# Designing a nanobody against a Bacillaceae helix-turn-helix domain-containing protein

The target, a helix-turn-helix domain-containing protein from Bacillaceae: MEIGPLIKLHRIKQSMTQEDLAAGIVSESYLSKIENQKTDASPEVIALLCERLGIQLNAENEDMIKEKAEEWLRFFMMRIVEKNGTQSTKN

The starting nanobody (both chains are numbered sequentially): EVQLVESGGGLVQTGDSLRLSCAASGSNVSNLVRAWFRQAPGKQRELVARVFPDGYTSYADFAKVRFTISRDTAKQTVYLQMSSLRPEDTAVYYCAVFRGLTWYWGQGTQVTVSS

Computed backbone of the complex, before any changes:
Amino acid sequence: MEIGPLIKLHRIKQSMTQEDLAAGIVSESYLSKIENQKTDASPEVIALLCERLGIQLNAENEDMIKEKAEEWLRFFMMRIVEKNGTQSTKN
Amino acid sequence: EVQLVESGGGLVQTGDSLRLSCAASGSNVSNLVRAWFRQAPGKQRELVARVFPDGYTSYADFAKVRFTISRDTAKQTVYLQMSSLRPEDTAVYYCAVFRGLTWYWGQGTQVTVSS
Repeated sequence: MEIGPLIKLHRIKQSMTQEDLAAGIVSESYLSKIENQKTDASPEVIALLCERLGIQLNAENEDMIKEKAEEWLRFFMMRIVEKNGTQSTKN
Repeated sequence: EVQLVESGGGLVQTGDSLRLSCAASGSNVSNLVRAWFRQAPGKQRELVARVFPDGYTSYADFAKVRFTISRDTAKQTVYLQMSSLRPEDTAVYYCAVFRGLTWYWGQGTQVTVSS
């Protein structure tokens, strides 16, 4: 999963608007392009968006974060994630 | 394992102010989104305010003027300062932290505003 869709997933899962995520970083329209892979945002913009979302993204963890998000999506499509996060199939 | 404990709720009169606190323990939450939600009887739980890891804050429309979210990072504590309280603010107030693509909730603290 590319970084744009990952940003979108994290925003949507916490019911955050594009306005909230973009404020003080980029325009809402530019954020929409980033989330939909219509542009390549600079590493600095990506870092700011990830910080606001609470995503810890660095070179050592980037591939692992993408893999975990894809794994979560597959399990969500096949079963419902239980509350409290204590179920064994979570990422 | 993160644990969230709310405090500061109670019975107050219309026009009063109240400050809610939420202490986090069990893991470091300083780089995570912290929020307050509320749930009135018979209604869905709704967002009140968020404080983001970079310090930006956002509010539901009903809260923008009367409520302020803040945090003390050293204590892993977030606050909700509520002013000019109205009976419609009566609800259980929950603090929350967003981690692992899901919200973790405290037990809630009751706020009751009498006319």

Every structure and effect on binding described here came from computation, and none from an experiment.

## Round 1: phenylalanine in place of Leu101

This change in the binder's CDR3 scored below the starting design. The leucine had rested against Leu9, His10 and Lys13 on a target helix. The larger ring kept those partners and reached the target's Lys68 and Ala69, but the binder's Ser58 lost its hydrogen bond to target Asp20. Fitting the ring may have shifted this binder at a cost elsewhere, and the leucine stayed.

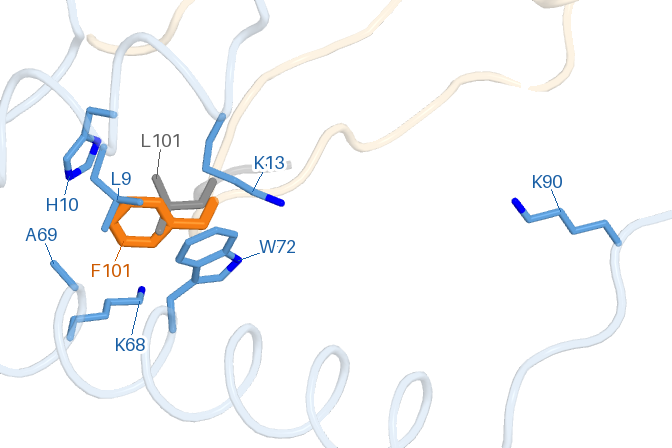
Phenylalanine in place of Leu101 near target Leu9, His10, Lys13, Lys68 and Ala69, with the old side chain gray, the new one orange and target residues blue. Dashes in these pictures mark polar contacts in a single prediction; the description keeps to bonds found in a majority of the models.

## Round 2: isoleucine in place of Asp54, aspartate in place of Phe98

Predicted binding was much weaker with this pair, which was dropped. In CDR2, Asp54 had formed a salt bridge with target Arg52 and touched Glu51, while Phe98 in CDR3 had lain against target Lys13 and Gln14. The variant could not be placed reliably on the target. Losing either the charge pair or the nonpolar cover could have been responsible.

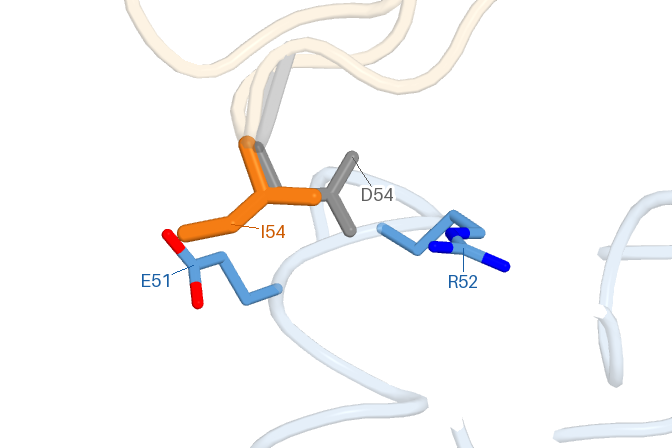
Isoleucine in place of Asp54, laid onto the earlier pose beside target Glu51 and Arg52.

## Round 3: glycine in place of Phe52, leucine in place of Gly100

The pair was superior by the score and became the best design so far. The binder's Phe52, in CDR2, had contacted target Met16 and Arg52, whereas glycine only grazed that arginine. In CDR3, Gly100 had no lasting partner, but leucine reached target Met64, a natural match for a nonpolar side chain.

The binder's Trp103 also gained a hydrogen bond to the backbone of target Lys13, although the bond from Ser58 to target Asp20 disappeared. Removing one bulky group and adding another may have reseated the binder, but neither change can be credited alone.

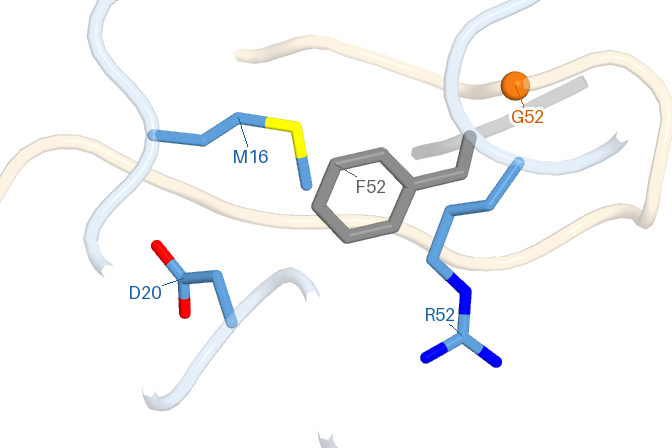
Glycine in place of Phe52, with target Met16, Asp20 and Arg52.

## Round 4: phenylalanine in place of Leu101

On the updated binder, this change was predicted to be severely damaging. Leu101 had been nestled among target Leu9, His10, Lys68 and Ala69, and with phenylalanine no convincing complex emerged. The contacts did not reveal why, and the leucine was retained.

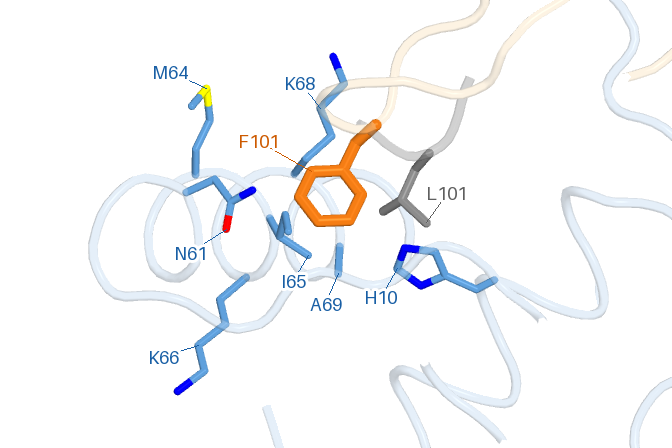
Phenylalanine in place of Leu101, overlaid on the earlier pose near target His10, Ile65, Lys68 and Ala69.

## Round 5: aspartate in place of Tyr56

This CDR2 variant scored far below the best design so far and was discarded. The tyrosine had spanned target Asp20, Ala23 and Arg52, while the variant had no dependable binding position. Aspartate is too short to cover that surface, and its negative charge would probably sit uncomfortably near Asp20.

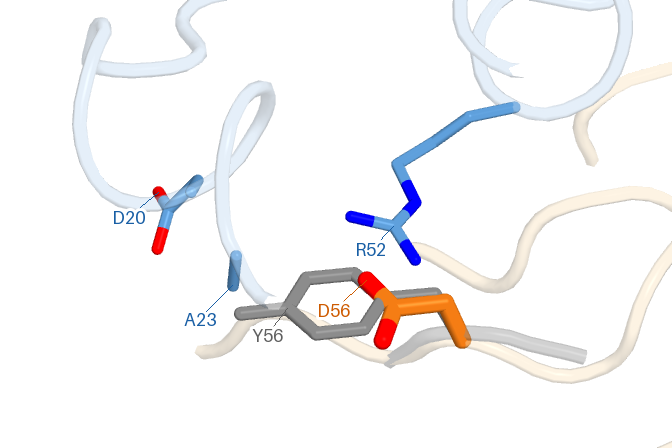
Aspartate in place of Tyr56, overlaid on the earlier pose with target Asp20, Ala23 and Arg52.

## Round 6: methionine in place of Phe98, aspartate in place of Thr102

These two CDR3 changes were predicted to be advantageous, and both were carried forward. Methionine preserved the phenylalanine's contacts with target Lys13 and Gln14, giving up His10. Thr102 had made no consistent contact, but aspartate formed a salt bridge with target Lys68 and a hydrogen bond to Trp72.

Elsewhere, the binder's framework residue Leu47 met target Ser15, and Tyr56 added contact with target Met16 and a hydrogen bond to the Asp20 backbone. The new charge pair was an appealing explanation, though the flexible methionine may also have let the loop settle.

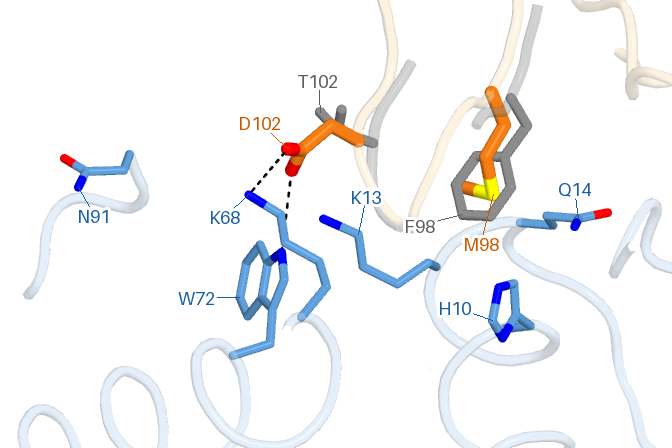
Methionine in place of Phe98 and aspartate in place of Thr102, with target His10, Lys13, Gln14, Lys68 and Trp72.

## Round 7: threonine in place of Leu101, leucine in place of Asp102

The pair was predicted to be tolerated, scoring about level with the best design so far, and was not adopted. Threonine gave up the leucine's packing against target Leu9, Lys68 and Trp72, but hydrogen-bonded to His10 and the Ile65 backbone. Leucine at 102 lost the salt bridge and hardly reached the target. The new polar bonds may have offset those losses, so the salt bridge did not appear indispensable.

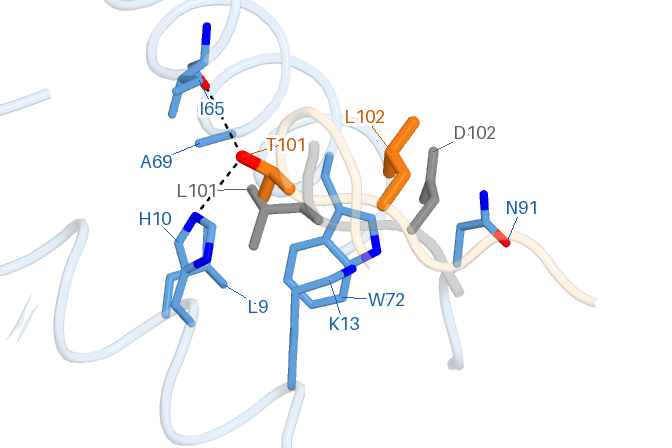
Threonine in place of Leu101 and leucine in place of Asp102, near target Leu9, His10, Lys13, Ile65 and Trp72.

## Round 8: leucine in place of Tyr56, isoleucine in place of Leu100

This variant was far inferior by the score and was set aside. Tyr56 had covered target Met16, Asp20, Ala23 and Arg52, but leucine held only Arg52 and could not replace the hydrogen bond. Isoleucine at 100 actually widened its contacts, from target Ile65 alone to Met64, Ile65 and Lys68. That made the missing tyrosine the likelier cause.

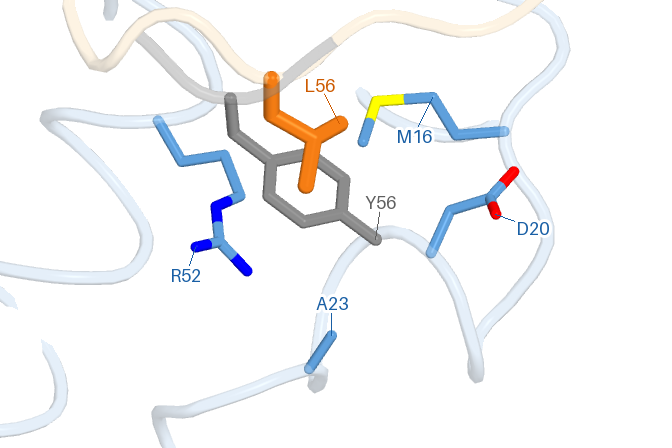
Leucine in place of Tyr56, with target Met16, Asp20, Ala23 and Arg52.

## Round 9: methionine in place of Arg50, phenylalanine in place of Trp103

Together these changes were expected to hurt badly, and neither was kept. Arg50 in CDR2 had hydrogen-bonded to target Gln14 and the Arg52 backbone while leaning on Met16. Trp103 in CDR3 had bonded to the target's Lys13 backbone and rested on Gln14. Both replacements lack side-chain hydrogen-bond donors, which may explain why no trustworthy complex was found.

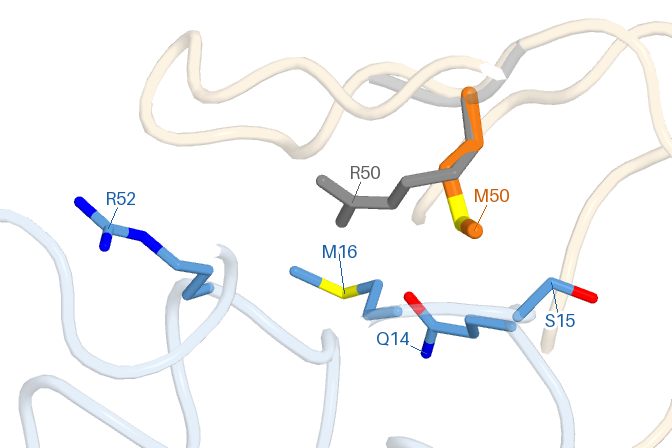
Methionine in place of Arg50, laid onto the earlier pose with target Gln14, Ser15, Met16 and Arg52.

## Round 10: phenylalanine in place of Asn31, arginine in place of Tyr56

The pair scored far below the best design so far and went no further. Position 31, in CDR1, only skimmed target Gly54 and Gln56 with either side chain. Arginine at binder position 56 lost the tyrosine's contacts with target Met16, Asp20 and Ala23, and brought its positive charge close to target Arg52. Lost coverage and repulsion probably both contributed.

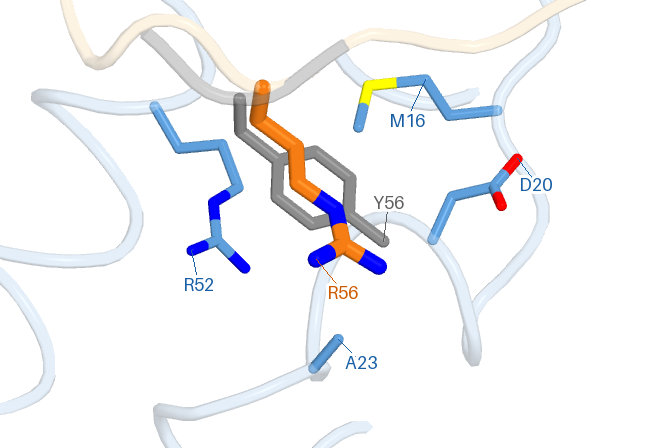
Arginine in place of Tyr56, with target Met16, Asp20, Ala23 and Arg52.

## Round 11: asparagine in place of Arg50, aspartate in place of Tyr56

Predicted binding was far weaker, so both original residues stayed. They had shared the target surface around Met16 and Arg52, and without them the binder's placement was uncertain. Asparagine can donate hydrogen bonds but lacks arginine's reach. Its own effect was unclear, because the aspartate alone had already scored very poorly.

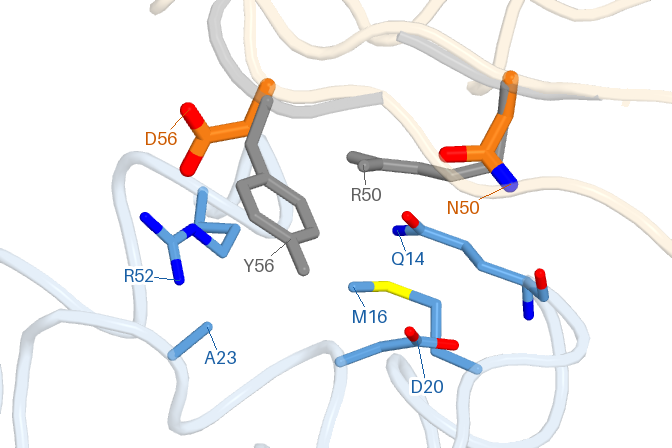
Asparagine in place of Arg50 and aspartate in place of Tyr56, overlaid on the earlier pose near target Gln14, Met16, Asp20 and Arg52.

## Round 12: glutamine in place of Tyr56, lysine in place of Leu100

This combination was predicted to be highly damaging and was dropped. No reliable complex was obtained. Glutamine offers hydrogen bonds without the broad ring that had covered target Met16, Asp20, Ala23 and Arg52. Lysine, meanwhile, put a charge where leucine had touched target Ile65, near Lys68. Either could have been a poor match.

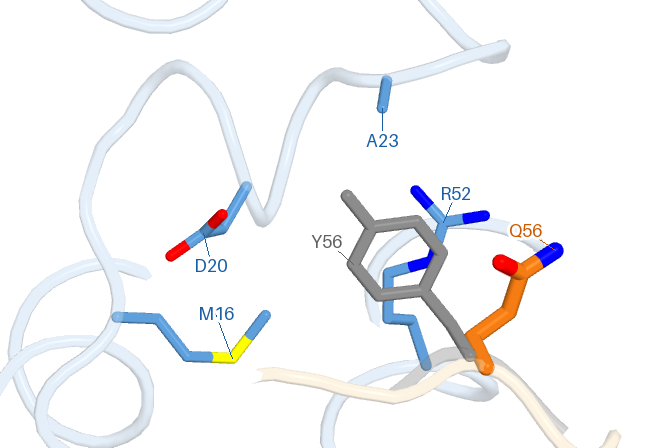
Glutamine in place of Tyr56, overlaid on the earlier pose with target Met16, Asp20, Ala23 and Arg52.

## Round 13: methionine in place of Arg50, tryptophan in place of Met98

By the score, this variant was greatly inferior, and it was not retained. It had no well-defined position on the target. The arginine's hydrogen bonds were again unavailable, and tryptophan may have been too bulky where methionine had fitted against target Lys13 and Gln14.

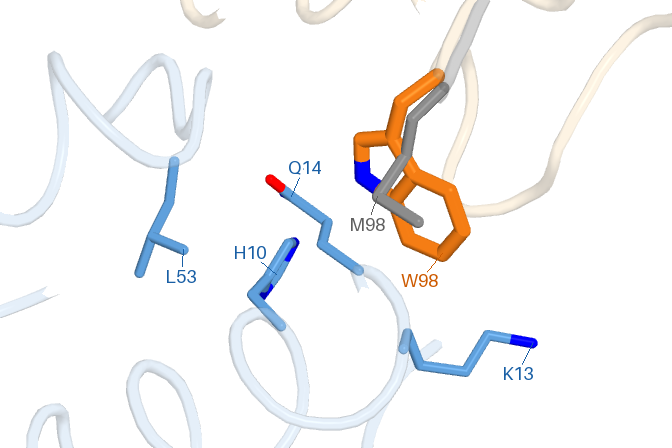
Tryptophan in place of Met98, laid onto the earlier pose with target His10, Lys13, Gln14 and Leu53.

## Round 14: phenylalanine in place of Leu101

Now this change scored above the best design so far and was carried forward. The ring kept the leucine's contacts with target Leu9, His10, Lys68, Ala69 and Trp72, along with its backbone hydrogen bond to Lys13, and added packing against Lys13. The neighboring binder residue Leu100 also reached target Asn61 and Lys68.

The only differences from the round 4 variant were Met98 and Asp102. One or both apparently let CDR3 accommodate the ring, so a change that scored poorly in one setting was expected to help in another.

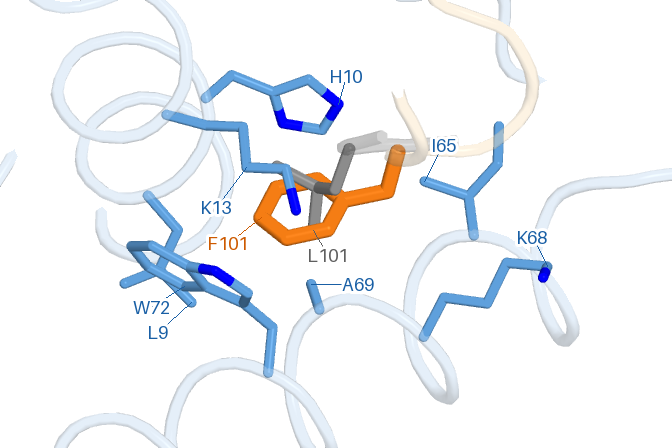
Phenylalanine in place of Leu101 among target Leu9, His10, Lys13, Lys68, Ala69 and Trp72.

## Round 15: leucine in place of Asn31, aspartate in place of Val33

These CDR1 changes were expected to hurt considerably and were discarded. Asn31 had hydrogen-bonded through its backbone to target Gln56, and Val33 had sat against target Gln14 and Leu53. The variant yielded no credible complex. Since leucine could in principle keep a backbone bond, a charge beside Leu53 was the more suspect change.

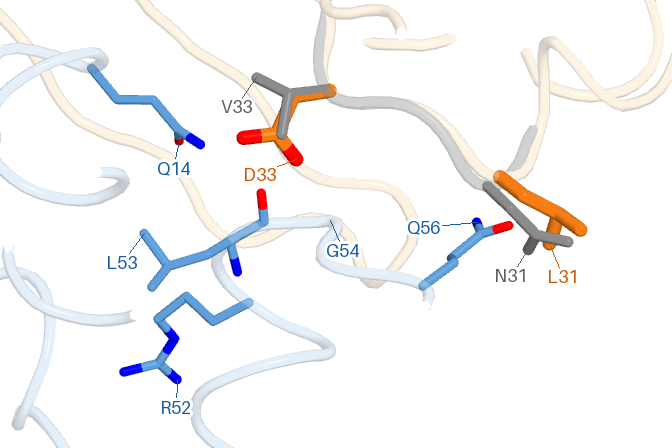
Leucine in place of Asn31 and aspartate in place of Val33, overlaid on the earlier pose near target Gln14, Leu53, Gly54 and Gln56.

## Round 16: threonine in place of Val33, tyrosine in place of Phe101

Predicted binding was weaker, and the pair was not kept. Threonine traded valine's packing on target Leu53 for a hydrogen bond to its backbone. Tyrosine kept the ring contacts and bonded to the target's Leu9 backbone, but the backbone bond to Lys13 was lost, as was that from binder Asn31 to target Gln56. The added hydroxyls may not have repaid the cost of leaving water.

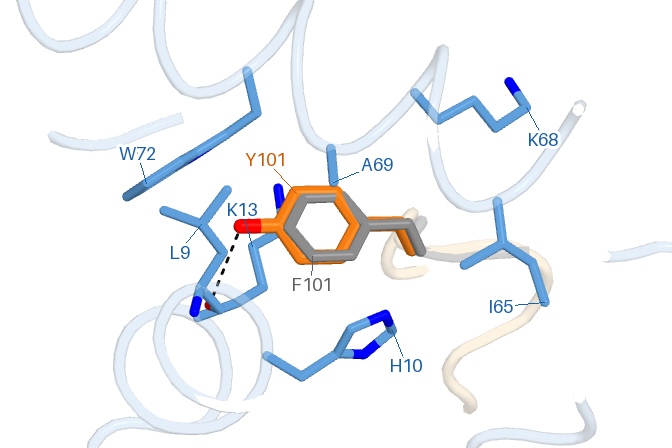
Tyrosine in place of Phe101, with target Leu9, His10, Lys13, Lys68, Ala69 and Trp72.

## Round 17: glutamine in place of Val33, tyrosine in place of Ser58

This pair scored far below the best design so far and was left behind. Glutamine hydrogen-bonded to target Gln14 and the Arg52 backbone but lost valine's contact with Leu53. The binder's Arg50 shifted from the Gln14 side chain to the backbone of target Gln14 and Ser15, suggesting that glutamine competed for its partners. Tyrosine at 58, in CDR2, merely touched target Asp20, as serine had.

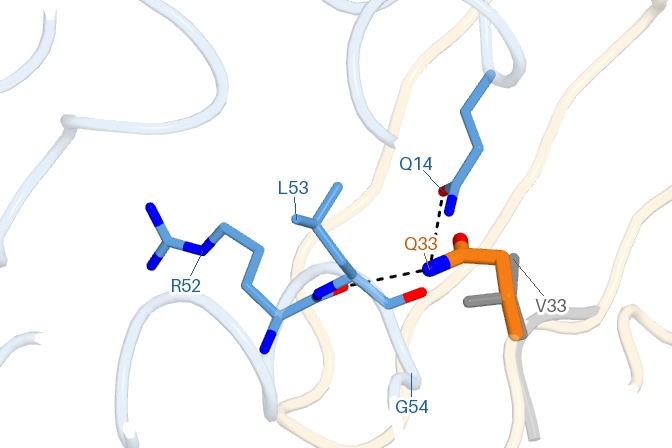
Glutamine in place of Val33, with target Gln14, Arg52, Leu53 and Gly54.

## Round 18: methionine in place of Arg50, valine in place of Ser58

The two changes were predicted to be very damaging and were dropped. The binder could not be positioned with any certainty. Methionine could not supply the arginine's hydrogen bonds, and valine put a nonpolar group where serine had met target Asp20. Every variant lacking Arg50 had scored very poorly, although each carried a second change.

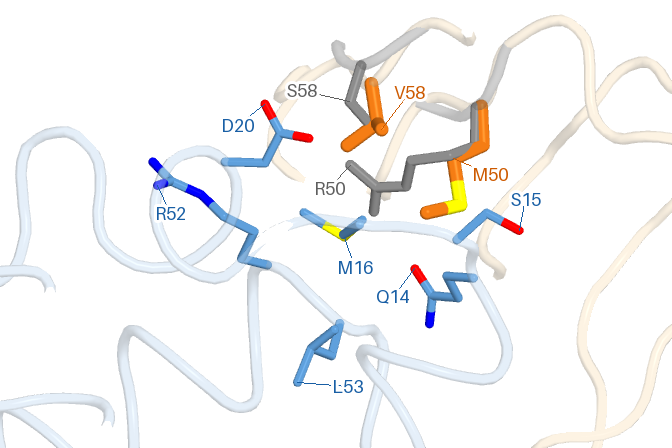
Methionine in place of Arg50 and valine in place of Ser58, laid onto the earlier pose near target Gln14, Met16, Asp20 and Arg52.

## The final design and what the target wants

The best design overall came from round 14. It carried Gly52, Met98, Leu100, Phe101 and Asp102, scored far above the start, and had a confidently predicted interface.

Its sequence: EVQLVESGGGLVQTGDSLRLSCAASGSNVSNLVRAWFRQAPGKQRELVARVGPDGYTSYADFAKVRFTISRDTAKQTVYLQMSSLRPEDTAVYYCAVMRLFDWYWGQGTQVTVSS

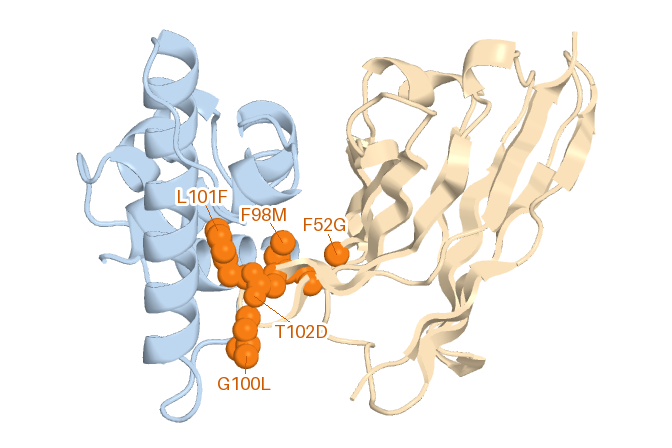
The whole final complex, with the target pale blue, the binder pale orange and the side chains that differ from the start as orange spheres.

In CDR2, the predictions favored Arg50 as a long hydrogen-bond donor to target Gln14 and the Arg52 backbone, and Tyr56 as a broad ring across target Met16, Asp20, Ala23 and Arg52. Binder Asp54 supplied a complementary charge for that arginine, while position 52 could be as small as glycine. In CDR1, they favored small, nonpolar Val33 against target Gln14 and Leu53.

In CDR3, they favored Met98 and Trp103 over target Lys13 and Gln14, and nonpolar Leu100 against target Met64 and Ile65. Phe101 suited the site between the target helices bearing His10 and Ala69, but only with Met98 and Asp102 present. That aspartate paired with target Lys68, though it seemed replaceable.

The predictions argued against replacing Arg50, using charged or nonaromatic side chains at binder position 56, and making position 33 polar, with the caution that most of this evidence came from paired changes. Extra hydrogen bonds were no guarantee of stronger predicted binding when they came at the expense of existing contacts.